The binder covers a patch of its target, a DUF2849 domain-containing protein from Pseudomonadota, where a helix lies beside strands and a loop. Valine, leucine and methionine offer nonpolar surface there, among acidic and other polar side chains.

Target sequence: MSVFAVSKVRTNGEGYVTAVFWGVVDTKSNRWVSPEVEAPVVEVLDAIHNGDQVVALFPATHGHLPERQFVVMEHAGGQMSIALDGPPTPAREIQDMDQLGL

Starting minibinder, 82 residues: GMERYRRIFAKQAARHRRIIALSAEERKRHSPEVLRGQKAAYIEILAAGEAEKNPEYKRELFAYAKAILSHRRQLRELLRAA

Structure prediction before any mutation:
């Protein structure tokens, strides 16, 4: 069981996540265990299916704390990806995350 | 066209059927290649589905991508249980 933190996302034209910038974190020390790397969303799906936790990092004035987690989502039209778990939260949605460049 | 992606999916589905029928030891031995193929096929078919303008073909491509992901999850679960 590992905890991954996602600091950036890439989305398609419909707003669905296609890639992430992420790394493994140690929640006891609140430090990165591995350097962040870009990965296609299938690797995030693998991690969630393996029972790992995947959390979102938002731009914040105070924070290192994970604020929301990702879950597997079948989007409209059948595309499999990820989405943030729980009810919509202002300033804490996919579009509020830092964007991974091309 | 669509024939390329139907062929890719058929190949990966056949490889999946074969590997889940193997013994745990043989499955573990062959799994790195099968997992790499499933990942590559998923990425390619997903990208094709995102680009596809015909809604029926788009739905077909996403169904293939979903099936590959389901196969990959099943295989990974079998490997963990061994």
């Amino acid at each position: 069981m590992s905890v991954f933190a996602v600091s950036k996302v890439r989305t398609n034209g419909e707003g669905y996540v296609t890639a992430v910038f992420w790394g493994v974190v140690d929640t006891k020390s609140n430090r990165w265990v591995s350097p962040e790397v870009e990965a296609p969303v299938v690797e995030v799906l693998d991690a969630i299916h393996n029972g790992d936790q995947v959390v979102a990092l938002f731009p914040a004035t105070h924070g290192h704390l994970p604020e929301r987690q990702f879950v597997v989502m079948e989007h409209a039209g059948g595309q499999m990806s990820i989405a943030l778990d729980g009810p919509p939260t202002p300033a804490r949605e996919i579009q509020d995350m830092d964007q991974l460049g091309l | 066209g669509m024939e390329r992606y139907r062929r890719i999916f058929a190949k990966q589905a056949a490889r999946h059927r074969r590997i889940i029928a193997l013994s745990a030891e043989e499955r573990k031995r062959h799994s790195p290649e099968v997992l790499r193929g499933q990942k590559a096929a998923y990425i390619e078919i997903l990208a094709a589905g995102e680009a596809e303008k015909n809604p029926e073909y788009k739905r077909e491509l996403f169904a293939y991508a979903k099936a590959i992901l389901s196969h990959r999850r099943q295989l990974r679960e079998l490997l963990r249980a061994a």

The binder's second and third helices meet the target helix from Val41 to Asn50 and the target strand residues Glu74, Gly78, Gln79 and Met80. Each candidate edits the current lead, the best binder so far. All structures are modeled, so every effect on binding is a prediction rather than a measurement.

## Candidate 1: Arg76Asn

Arg76Asn brings a predicted gain in binding. On the binder's third helix, arginine forms a salt bridge with target Asp46, which the shorter asparagine only grazes. Binder Arg72 keeps its own bridge to that aspartate, so a second arginine may be dispensable, though the contacts do not clearly explain the gain. This becomes the current lead.

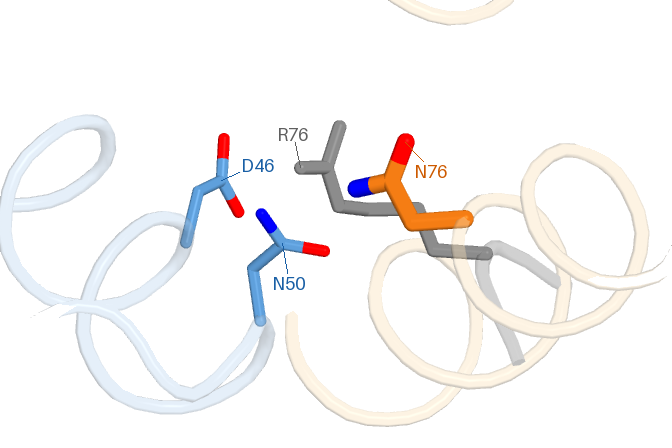
Arg76Asn near target Asp46 and Asn50, with the old side chain gray, the new one orange and target residues blue. Dashes in these pictures mark polar contacts in a single prediction; the text goes by what most predictions agree on, which may be fewer bonds.

## Candidate 2: Arg73Tyr

The Arg73Tyr variant shows poorer predicted binding. Both side chains rest against target His49 from the third helix. Nearby contacts shift, with binder Arg80 losing its packing against target Asn50, but no clear cause emerges. The current lead keeps Arg73.

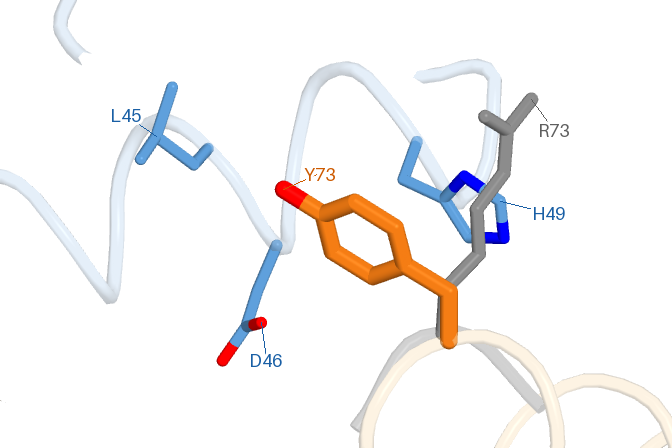
Arg73Tyr with target Leu45, Asp46 and His49.

## Candidate 3: Ile43Val and Arg73Glu

With Ile43Val and Arg73Glu, modeled binding weakens sharply. Valine, on the second helix, preserves the contact with target Pro40. Glutamate still lies against target His49 and adds a backbone hydrogen bond to it. A negative charge near target Asp46 may be unfavorable, but neither edit is tested alone. Both are dropped.

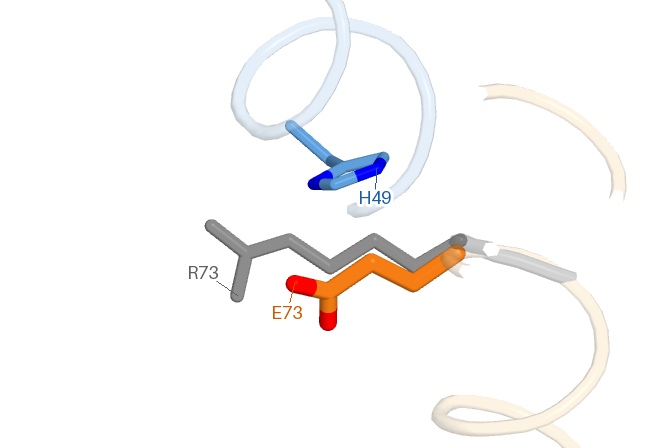
Arg73Glu beside target His49.

## Candidate 4: Arg72Gln

Arg72Gln is predicted to make the binder much less sticky toward the target. Arginine reaches from the third helix to touch target Val42 and pair with target Asp46. Neutral glutamine cannot form that salt bridge, a plausible cause, although the model yields no reliable arrangement of the complex to inspect. Arg72 stays.

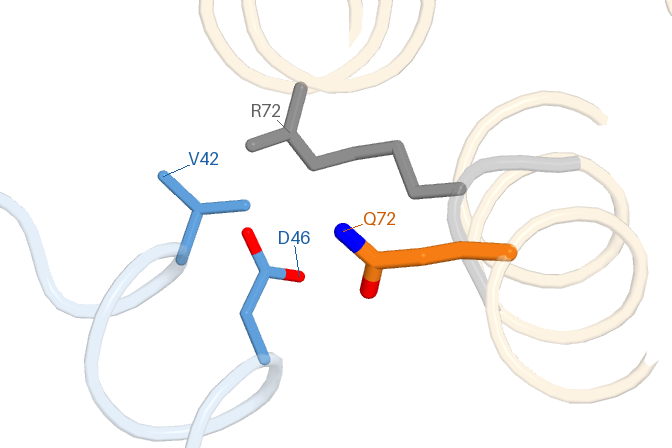
Arg72Gln with target Val42 and Asp46.

## Candidate 5: Arg72Tyr

The computed consequence of Arg72Tyr is a large loss of binding. Again the binder cannot be placed with confidence. An aromatic ring apparently substitutes no better than an amide for the positive charge facing target Asp46, and the edit is set aside.

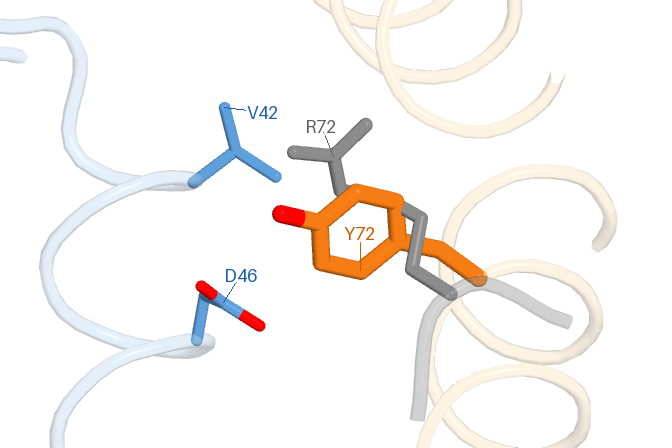
Arg72Tyr with target Val42 and Asp46.

## Candidate 6: Tyr42Leu and Arg73Lys

The variant with Tyr42Leu and Arg73Lys shows better predicted binding. On the second helix, leucine keeps tyrosine's contact with target Val42 but gives up its hydrogen bond to the target Met80 backbone. Lysine, like arginine, leans on target His49. Elsewhere, binder Lys39 and Lys66 gain packing against target Glu43 and Glu74, respectively, while binder Leu46 leaves target Gln79. The helices may settle more comfortably, but neither edit can take sole credit. Both enter the current lead.

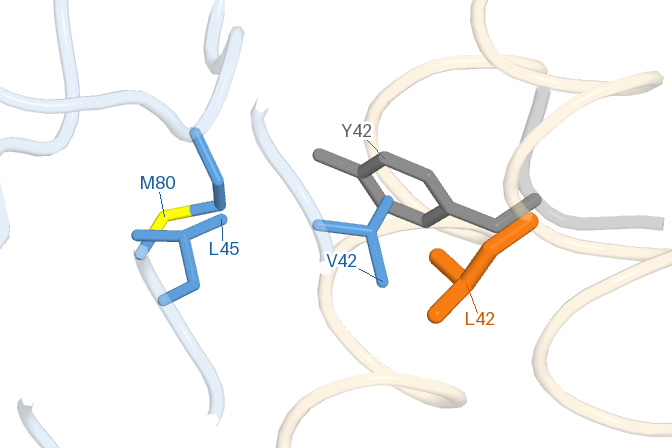
Tyr42Leu with target Val42, Leu45 and Met80.

## Candidate 7: Leu69Phe

With Leu69Phe, predicted binding holds steady. This third-helix leucine already sits against target Leu45 and Met80, and phenylalanine adds target Val42. The extra reach brings no clear benefit, suggesting that leucine supplies enough nonpolar surface. Leu69 stays.

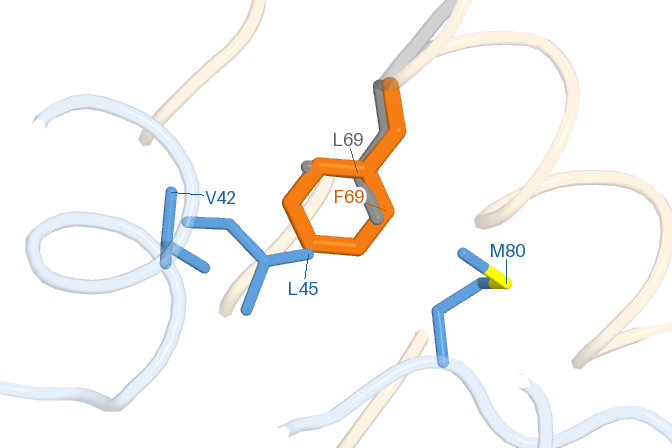
Leu69Phe with target Val42, Leu45 and Met80.

## Candidate 8: Glu50Ser and Lys73Tyr

Glu50Ser and Lys73Tyr leave the binder about as sticky as before in the model. On the second helix, glutamate hydrogen-bonds to target Asn12 and Gln79, whereas serine reaches only the former. Tyrosine maintains the contact with target His49. Since tyrosine here was unfavorable in candidate 2, its effect seems to depend on what it replaces or on accompanying edits. Neither edit is kept.

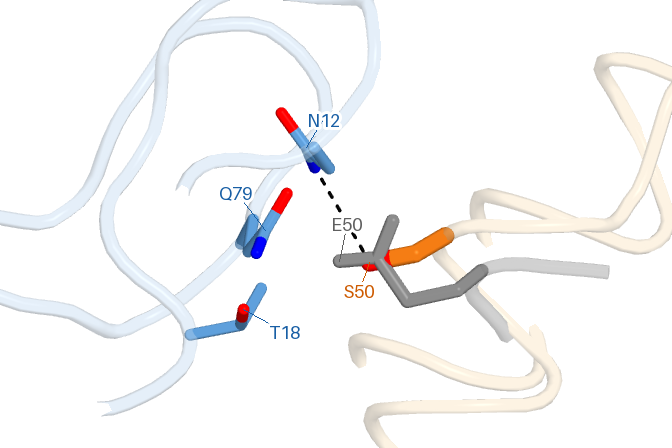
Glu50Ser with target Asn12, Thr18 and Gln79.

## Candidate 9: Lys66Phe

Lys66Phe produces a steep loss in predicted binding. This third-helix lysine lies against target Met80 and forms a salt bridge with target Glu74. Phenylalanine offers nonpolar surface but no charge, so the missing bridge is a likely cause, though no dependable model of the complex shows where the ring goes. Lys66 stays.

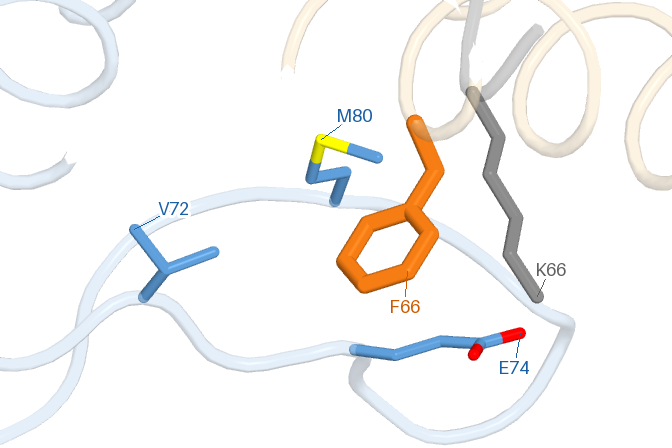
Lys66Phe with target Val72, Glu74 and Met80.

## Candidate 10: Leu46Phe

The Leu46Phe variant shows better computed binding. From the second helix, leucine merely brushes target Val42, while phenylalanine spans target Val41, Val42, Leu45 and Met80. The larger ring probably covers a nonpolar patch that leucine leaves underused. Binder Leu42, Leu69 and Arg72 also gain packing against target Asp46, while binder Glu50 loses its hydrogen bonds to the target. Phe46 joins the current lead.

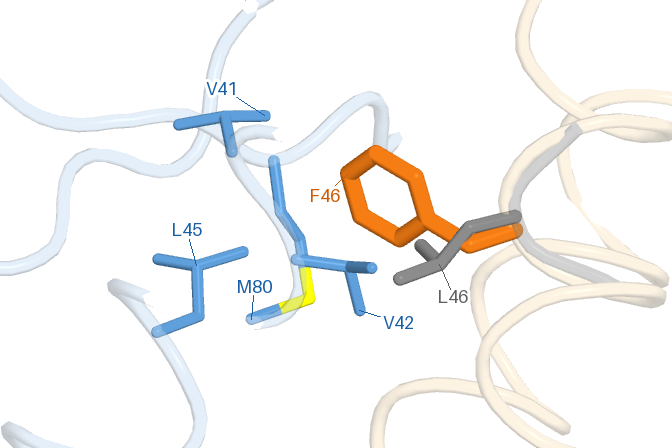
Leu46Phe with target Val41, Val42, Leu45 and Met80, the old binder laid onto the new pose.

## Candidate 11: Ile43Val and Phe46Tyr

With Ile43Val and Phe46Tyr, modeled binding stays about level. Binder position 43 now hardly meets the target with either side chain. Tyrosine keeps target Val41 and Val42 but exchanges packing against target Leu45 and Met80 for a hydrogen bond to the latter's backbone, possibly an even trade. The current lead stands.

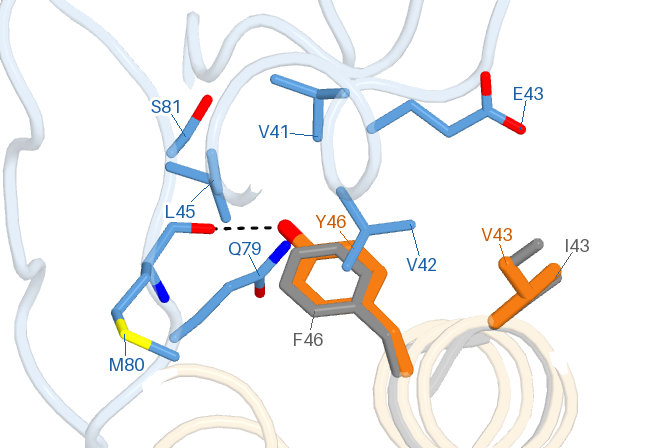
Phe46Tyr and Ile43Val with target residues including Val41, Val42, Glu43, Leu45 and Met80.

## Candidate 12: Phe46Ile and Glu50His

Phe46Ile and Glu50His together are expected to make the binder far less sticky. Of the ring's partners, isoleucine retains only target Val42, and binder Lys66 also slips off target Met80. Where glutamate made little contact, histidine hydrogen-bonds to target Asn12, Gln79 and the Met80 backbone, and new salt bridges appear elsewhere. These polar additions seem unable to replace the lost packing, although histidine could carry its own cost. Both edits are dropped.

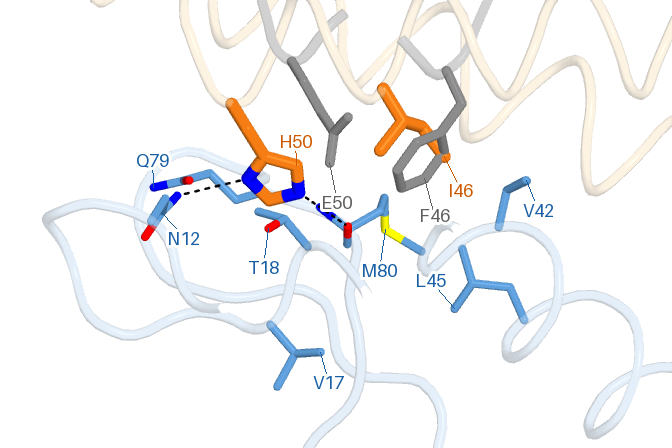
Glu50His and Phe46Ile with target residues including Asn12, Thr18, Val42, Gln79 and Met80.

## Candidate 13: Phe46Tyr and Lys73Gln

Phe46Tyr with Lys73Gln makes no appreciable difference to predicted binding. Tyrosine covers target Val41, Val42 and Leu45 and again bonds to the target Met80 backbone, supporting the idea that either ring suits this patch. Glutamine turns lysine's now glancing contact with target His49 into packing and a hydrogen bond to its backbone. Neither edit is carried forward.

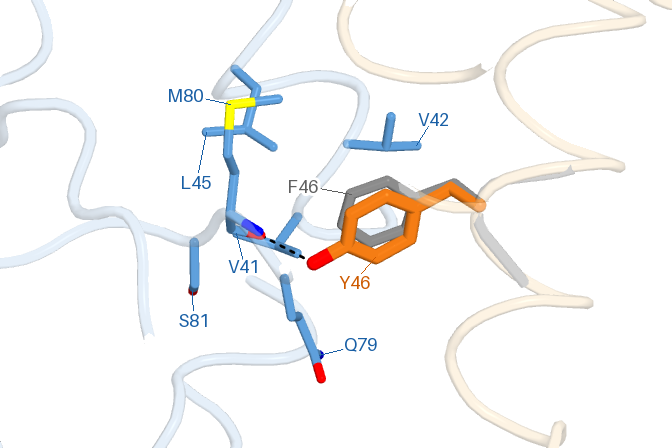
Phe46Tyr with target residues including Val41, Val42, Leu45 and Met80.

## Candidate 14: Phe62Ile

The Phe62Ile variant shows essentially unchanged binding in the model. From the third helix, both side chains lie against target Gly78 and Gln79, so this contact does not appear to require a ring. The current lead keeps Phe62.

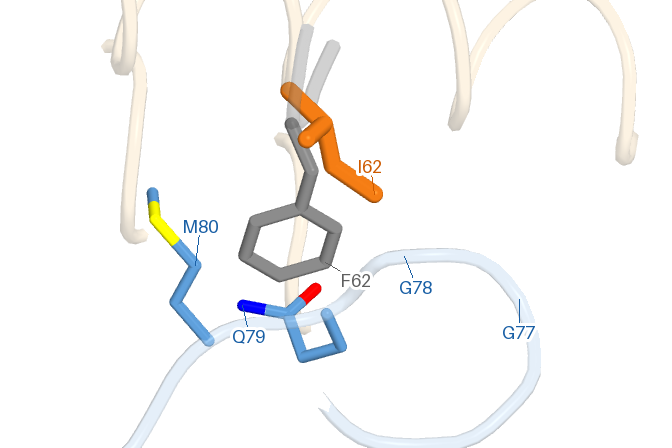
Phe62Ile with target Gly77, Gly78, Gln79 and Met80.

## Candidate 15: Leu69Val and Arg72His

With Leu69Val and Arg72His, predicted binding weakens greatly. Leucine touches target Leu45, Asp46, His49 and Met80, of which the shorter valine reaches only His49. Histidine, shorter than arginine and mostly uncharged, loses the salt bridge to target Asp46. This fits the other replacements of binder Arg72, leaving valine's share uncertain. Neither edit is kept.

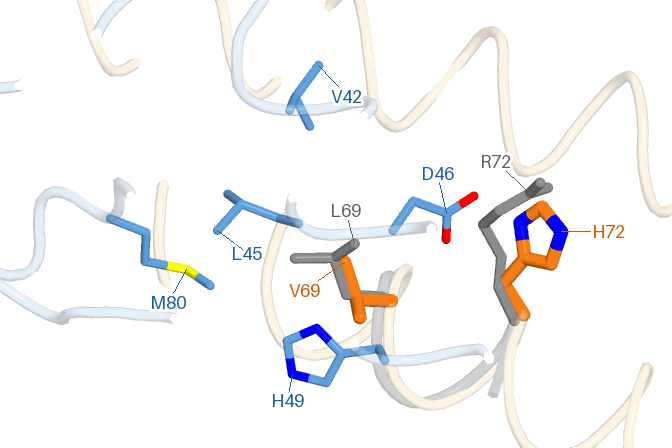
Leu69Val and Arg72His with target Val42, Leu45, Asp46, His49 and Met80.

## Candidate 16: Arg80Val

Arg80Val is predicted to leave the binder neither much more nor much less sticky. Near the end of the third helix, arginine only skims target Asn50, and valine finds no consistent partner, so there seems little to lose. The current lead is retained.

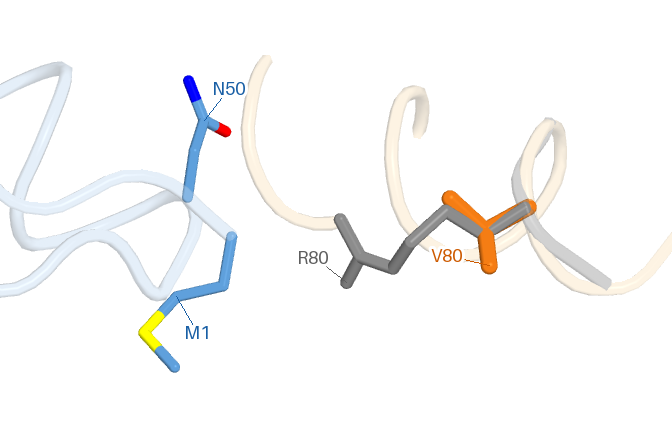
Arg80Val with target Met1 and Asn50.

## The design and its target

Candidate 10 is the best overall, carrying Tyr42Leu, Leu46Phe, Arg73Lys and Arg76Asn. Its predicted binding is far better than that of the starting design, and its interface is modeled with confidence.

Final sequence: GMERYRRIFAKQAARHRRIIALSAEERKRHSPEVLRGQKAALIEIFAAGEAEKNPEYKRELFAYAKAILSHRKQLNELLRAA

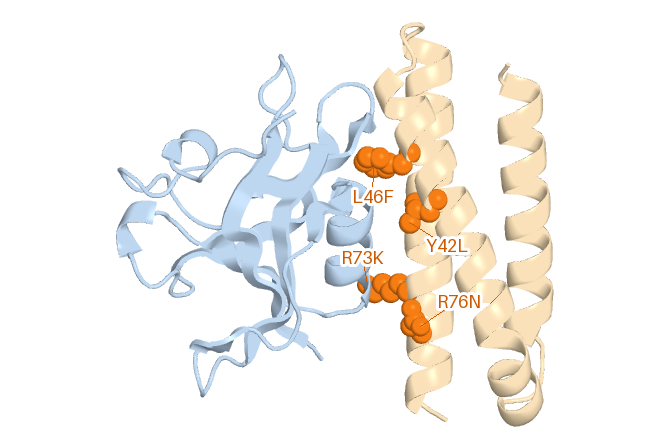
The whole final complex, with the target pale blue, the binder pale orange and side chains that differ from the start as orange spheres.

The predictions favor a nonpolar center flanked by two positive charges. Binder position 46 does best with an aromatic ring, phenylalanine or tyrosine, over the patch formed by target Val41, Val42, Leu45 and Met80. Binder Leu42 and Leu69 extend that packing, with phenylalanine tolerated at 69. The charges are binder Arg72, facing target Asp46, and binder Lys66, facing target Glu74.

The edges allow more choice. Binder position 76 favors asparagine over arginine, and in the final model it hydrogen-bonds to target Asn50. Binder position 62 accepts isoleucine, and 80 accepts valine.

Above all, the predictions argue against removing the charge at binder position 66 or 72. Paired edits also caution, less conclusively, against smaller side chains at binder positions 46 and 69 and an acidic one at 73. Extra hydrogen bonds or salt bridges do not by themselves ensure better predicted binding.